User: The target is a bacterial ADP-ribosylation/crystallin J1 protein, possibly just one domain of it. How does this 88-residue minibinder sit on it?

Target: MNTKTLYRPVGPRELKLIEESGWKAFPPRLPEQPIFYPVMNEEYAIQIARDWNVAASGSGFVTRFDVDAEFLIRYGEQVVGGNVHRELWVPAEELEEFNRHIVGSIEVTQSFFPSPEGAEQQSPGQATKERSPGEEVKDG

Starting design: MEKLIKKIKKLVKENGKFSEQITEKEIEELIEYIKEKYPDKLVTQDSKKLKIIAEIDGIIIWIEKKKDKNGKIIYILKAGKKNPKDYQ

Structure prediction before any mutation:
Amino acid sequence: MNTKTLYRPVGPRELKLIEESGWKAFPPRLPEQPIFYPVMNEEYAIQIARDWNVAASGSGFVTRFDVDAEFLIRYGEQVVGGNVHRELWVPAEELEEFNRHIVGSIEVTQSFFPSPEGAEQQSPGQATKERSPGEEVKDG
Amino acid sequence: MEKLIKKIKKLVKENGKFSEQITEKEIEELIEYIKEKYPDKLVTQDSKKLKIIAEIDGIIIWIEKKKDKNGKIIYILKAGKKNPKDYQ
């Protein structure tokens, strides 16, 4: 089976619902939300989670998941802004079917929280820093 | 159609949303206008009840297909901010 890796930035409420699904499904859209937006690359999801979800929802998370590649053919890739801003537009009424084509589990790759003074970025498995911010451990 | 786009932007900024009935002819005119003026912003993703048109300046624009009480098809042009507020 061929799969395609996709990403989705989420806030804390959507993350909780994903967890409650057993990490298998994204929750239904709210009535005024016509589109479910999976994105094609992690950098775009990071931008939304860090720069928008934190401000709007108190925290932001990047999720990663694999989807049946043949199913995705029905959705054209949308470039919205720069080349990195690649996403799919899944009509809200199709999300239940979309979830049934997710292969494996939905995983969190990045977490972002508000920072009163310094930027704080938490990434499960991230290797760019070994210590919490503000600790003096320098290792070139 | 330029005036319609400006009206959408103003009302979304002021009220958080835009909603007005639109005719099929006006839908066709809107799509052609966006194709000409914002060719990389046009998205035509359709489902039974929904037609997504475009994202312009952080605003998603779409059409909802509905029936009135007599069974006549009507279309509602809607817009709102495209952003993480779509996430719970």

Expert: The binder lays its strands across a patch made largely of target loops. Its V43, I52, I60 and W62 cover a nonpolar surface formed by target P34, I35, W89 and P91, while its S47 hydrogen-bonds to target E93. In the binder's C-terminal loop, K82 forms a salt bridge with target E87, and the tail runs past target W52 and I48 toward R13 and E14. Every structure and binding outcome here is a prediction, with no measurement behind it.

User: What does Q88V do at the binder's C-terminus?

Expert: It scores level with the starting design, which remains the baseline. Q88 makes backbone hydrogen bonds with target R13 and E14, whereas valine only grazes target E14 and S57. Those terminal bonds seem to count for little.

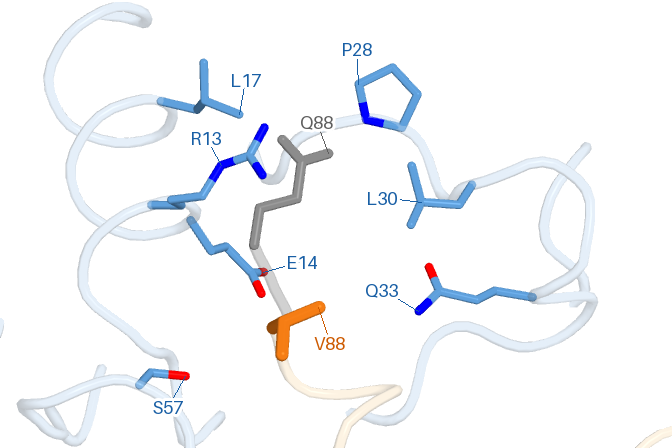
Q88V near target R13, E14 and S57, with the old side chain gray, the new one orange and target residues blue. Each close-up shows one of several predicted models, with close polar atoms joined by dashes; some don't hold up in repeat predictions, and the text doesn't count them.

User: And I60F, in the fourth strand?

Expert: That variant scores below the baseline. I60 rests against target W89, but with phenylalanine no reliable binding arrangement emerges. The ring may be too bulky, though there are no dependable contacts to confirm it.

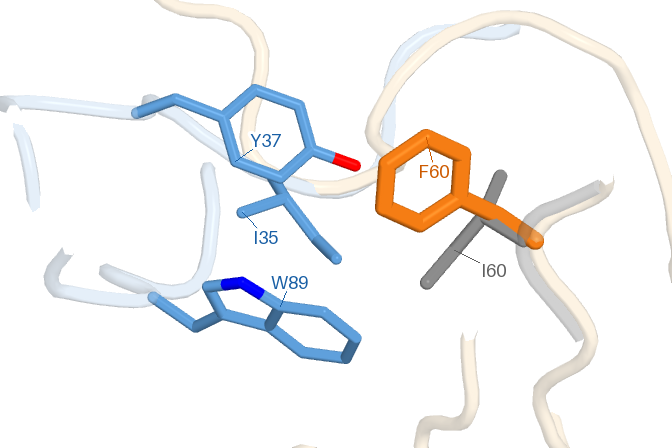
I60F laid onto the earlier design's pose, beside target I35, Y37 and W89.

User: How does K82R fare in the C-terminal loop?

Expert: It scores far above the baseline and replaces it. Like lysine, arginine lies against target Y37 and pairs with target E87, but its hydrogen bond goes to Y37 instead of Y44. Its flat, charged guanidinium group plausibly suits an aromatic ring next to an acid. The binder also shifts: its V43 gains target I35 and P91, its T44 gains P91, and its S47 leaves P91 and E93. Some of the benefit may come from this reseating.

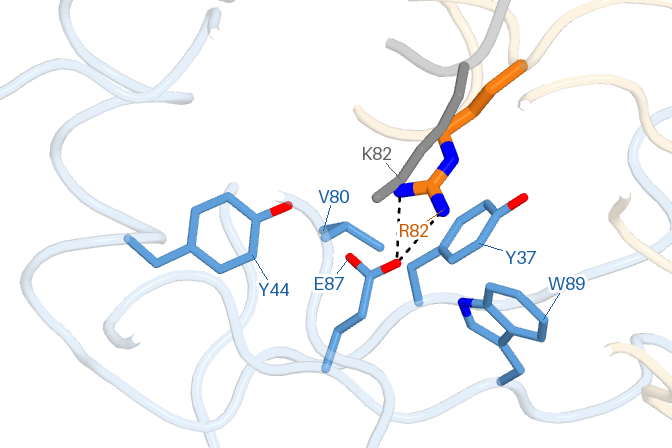
K82R among target Y37, Y44, E87 and W89.

User: With R82 in place, what about I60V?

Expert: This scores above the baseline and is carried forward. In the shifted pose, I60 sits on target P34 and I35, and valine keeps both, while binder D86 loses touch with target Q33. The contacts do not explain the gain, but a preference for a compact side chain would fit both this and I60F.

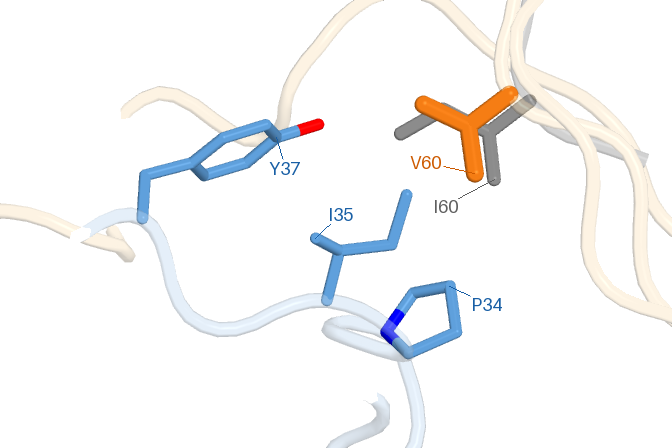
I60V beside target P34, I35 and Y37.

User: What comes of G80R, in the fifth strand?

Expert: The variant scores above the baseline, so R80 joins R82 and V60. Glycine has no consistent contact, while arginine reaches the backbone of target E32 with a hydrogen bond, a likely source of the gain. The tail adjusts too. Binder P84 picks up target A56 and binder Y87 picks up target Y37, while binder D86 gives up its salt bridges with target R8 and R29 and a backbone hydrogen bond to R29.

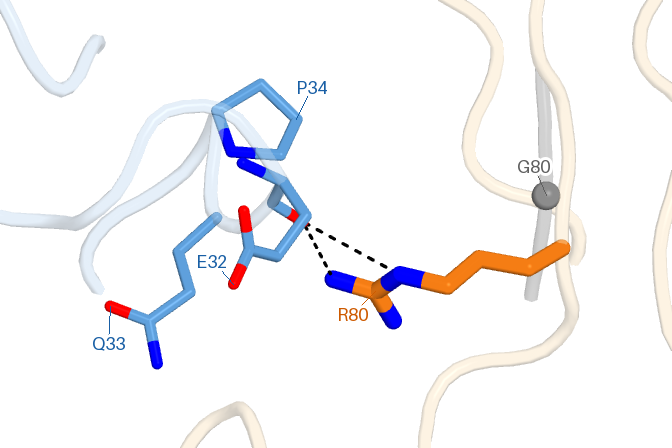
G80R next to target E32, Q33 and P34.

User: How about V43R, in the second strand?

Expert: It scores far below the baseline. Valine nestles among target I35, W89 and P91, and arginine keeps only W89. The binder moves, regaining its early contacts from S47 and K48 to target E93, but losing its T44 contact with target P91, its I53 contact with target P34 and its K51 salt bridge with E93. A long, charged side chain appears ill suited to this nonpolar spot.

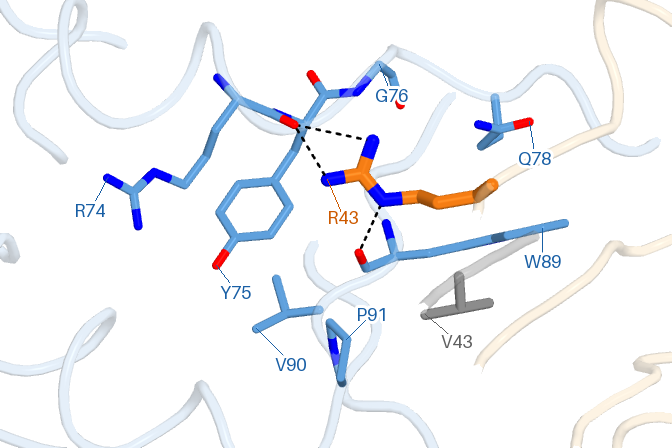
V43R with target Q78, W89, V90 and P91.

User: What happens with R82W?

Expert: Tryptophan scores far below arginine. It still lies on target Y37 and also touches target R131, but the salt bridge with target E87 is gone. In the tail, binder P84 loses target A56, and K85 takes over from Y87 against target W52. Aromatic packing apparently cannot replace the charge pair.

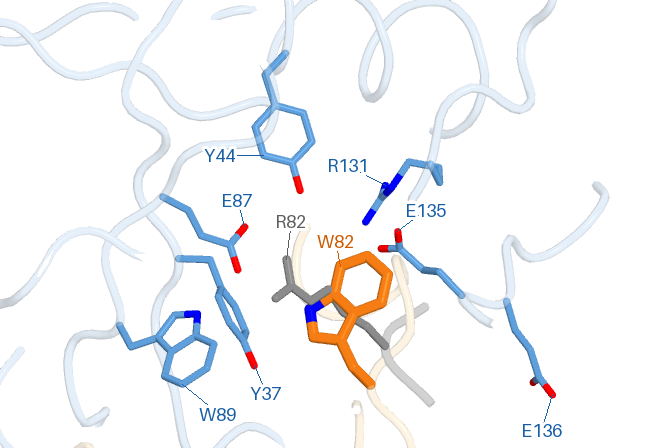
R82W near target Y37, E87 and R131.

User: And R82F?

Expert: This variant also scores far below the baseline, and its placement on the target is too uncertain to read contacts from. Phenylalanine has no way to reproduce arginine's salt bridge with target E87, which may be why.

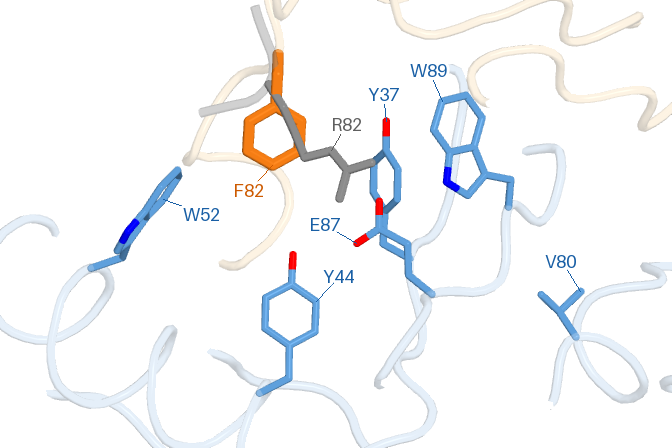
R82F with target Y37, Y44, E87 and W89.

User: Where does E55R, in the third strand, come out?

Expert: It scores below the baseline. Arginine keeps glutamate's hydrogen bond to target Y37 and its packing on target W89, and adds target I35. Elsewhere, binder V60 loses target P34, while binder R82 and Q88 gain target W52 and R13, respectively. These changes offer no clear cause, although another positive charge near binder R82 could be unfavorable.

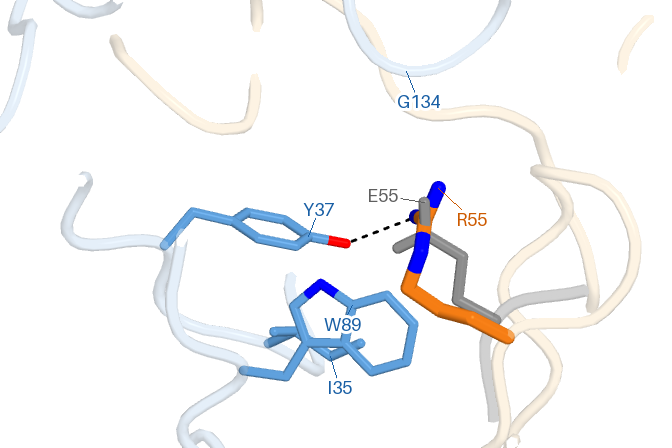
E55R beside target I35, Y37 and W89.

User: What does R82Q give?

Expert: Glutamine scores far below the baseline. It preserves the packing on target Y37 and loses the salt bridge with target E87. With little else changing, this is good evidence that a neutral polar group cannot stand in for the charge.

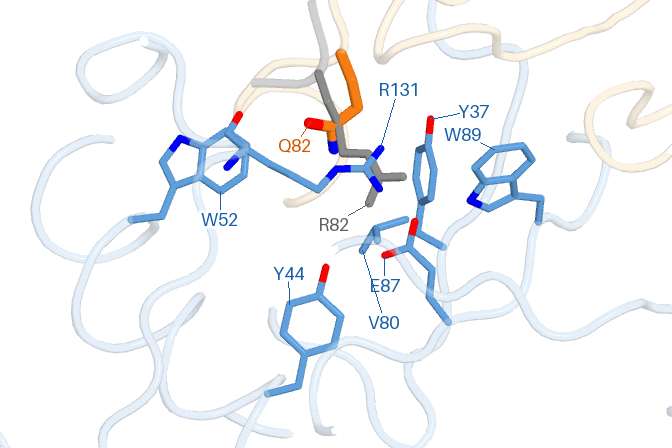
R82Q near target Y37, Y44 and E87.

User: What about Y87F, in the binder's tail?

Expert: The two score about the same, and tyrosine stays. Either ring packs against target P9, Y37, I48 and W52, with hydrogen bonds through the backbone to target G11 and N53. The hydroxyl therefore looks dispensable.

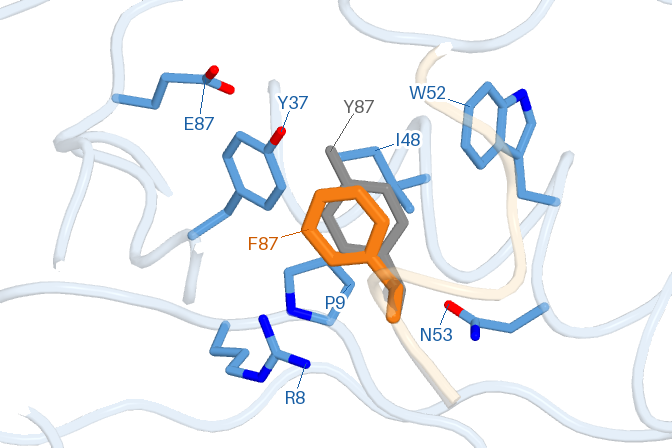
Y87F among target P9, Y37, I48 and W52.

User: How does I53F do in the third strand?

Expert: It scores far below the baseline. Isoleucine touches both target P34 and I35, whereas phenylalanine reaches only P34. A new hydrogen bond from binder K41 to target Q78 does not make up the difference. The rigid ring probably fits this surface less well than a branched aliphatic chain.

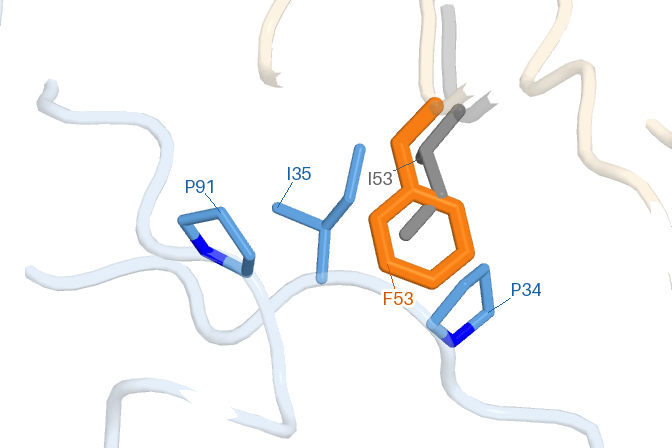
I53F beside target P34, I35 and P91.

User: And Q88M?

Expert: Methionine scores on a par with glutamine, so the baseline holds. Both make the same backbone hydrogen bond with target E14. Together with Q88V, this suggests that the terminal side chain matters little.

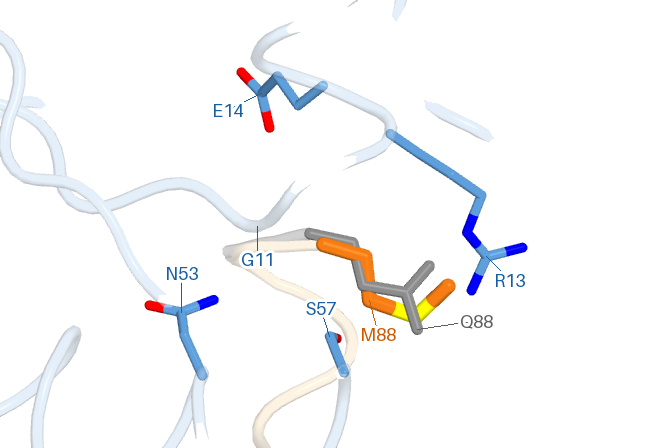
Q88M near target R13, E14 and S57.

User: What is the effect of D40Q, in the loop before the second strand?

Expert: It scores neither above nor below the baseline and is not kept. Aspartate only brushes target Q78 and W89, while the glutamine variant makes a backbone hydrogen bond to Q78. That extra bond at the rim brings no evident benefit.

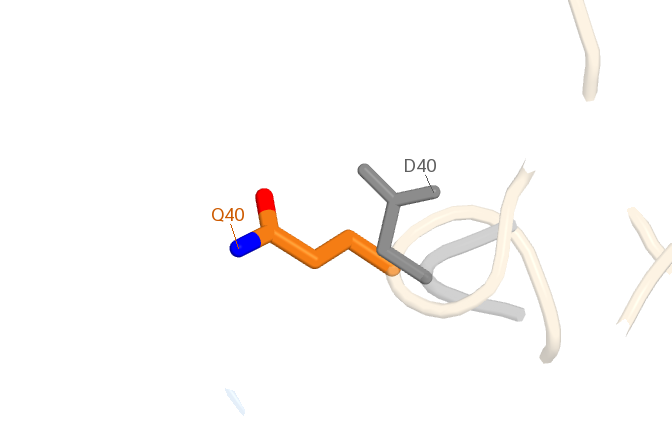
D40Q, with no target residue close enough to be drawn.

User: How does E64D compare, in the fourth strand?

Expert: It scores even with the baseline, which stays as it is. Glutamate skims target P31 and E32, and aspartate sits near the like charge of E32. Any repulsion seems mild, perhaps because water screens it at this edge.

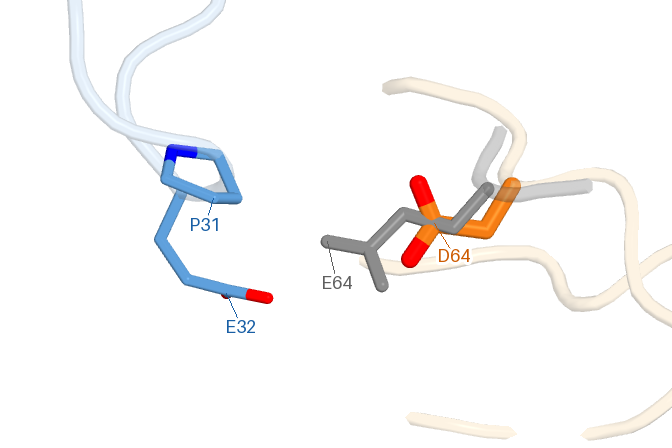
E64D next to target P31 and E32.

User: What about R82M?

Expert: The mutation scores far below the baseline, and the prediction yields no trustworthy pose. Methionine is long and flexible like arginine but cannot form a salt bridge with target E87, so reach alone seems insufficient.

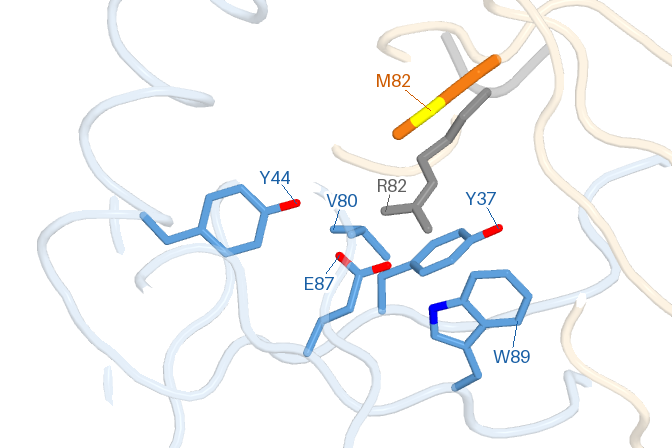
R82M with target Y37, Y44 and E87.

User: And R82N?

Expert: Asparagine scores far below arginine. It hydrogen-bonds to target Y37 but loses both the packing on that ring and the salt bridge with target E87. The pose moves: binder P84 leaves target A56, binder Y87 exchanges target W52 for R8, and binder D86 returns to target R29 and Q33. Every neutral replacement here fares poorly, which points to the charge pair as an anchor.

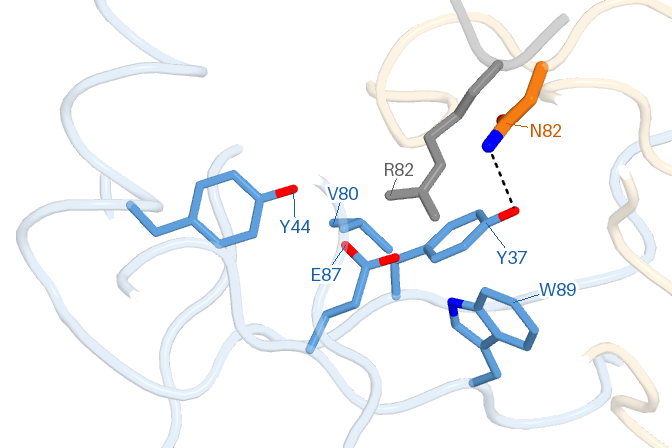
R82N near target Y37, Y44 and E87.

User: What does K41A do, just before the second strand?

Expert: It scores far below the baseline. Lysine makes only glancing contact with target W89, and alanine has no lasting contact at all. The larger change is nearby, where binder V43 loses target I35, W89 and P91, and binder L42 takes up W89 and P91 instead. K41 may act indirectly, by keeping this segment aligned.

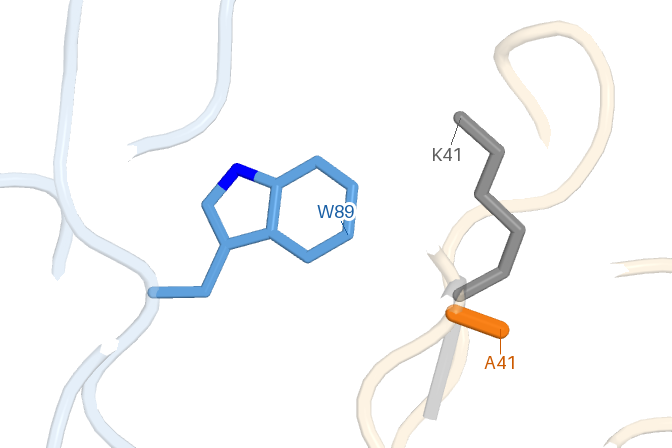
K41A beside target W89.

User: And K41R?

Expert: This one scores level with the baseline, so lysine stays. Arginine adds a hydrogen bond to target Q78 and packs on target W89, without a clear gain. Set against alanine, it suggests that either long, basic side chain will serve.

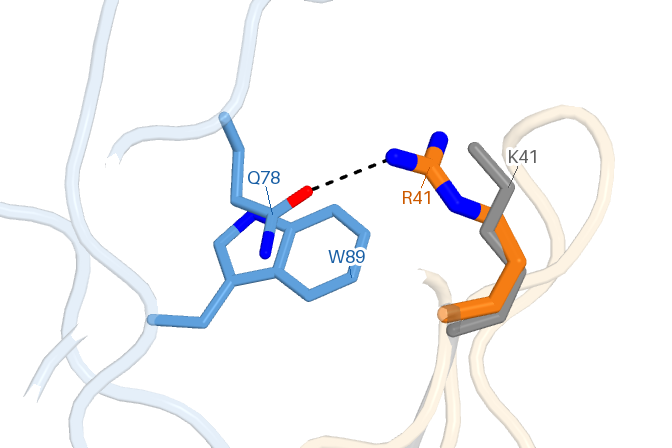
K41R with target Q78 and W89.

User: Which design is best overall, and what does this target want from a binder?

Expert: The best carries I60V+G80R+K82R. It scores far above the starting design, and its interface is predicted with confidence.

Final design: MEKLIKKIKKLVKENGKFSEQITEKEIEELIEYIKEKYPDKLVTQDSKKLKIIAEIDGIVIWIEKKKDKNGKIIYILKARKRNPKDYQ

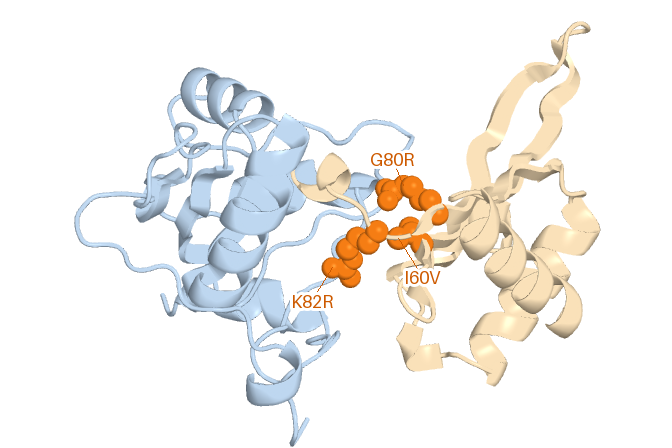
The whole final complex, with the target pale blue, the binder pale orange and the side chains that differ from the start as orange spheres.

The predictions favor, above all, arginine at binder position 82, lying on target Y37 and paired with target E87. They also favor compact aliphatic side chains, the binder's V43, I53 and V60, over the nonpolar surface of target P34, I35, W89 and P91. Around this core, they prefer arginine at 80 to reach the backbone of target E32, glutamate over arginine at 55 beside target Y37, and lysine or arginine at 41. Either tyrosine or phenylalanine at 87 fills the site by target P9, Y37, I48 and W52, while binder positions 40, 64 and 88 tolerate the changes tried.

They disfavor a neutral residue at binder position 82, arginine at 43, phenylalanine at 53 or 60, and alanine at 41. Extra hydrogen bonds to target Q78 at the rim add little to predicted binding, so the priority is to preserve the charge pair and the close nonpolar fit.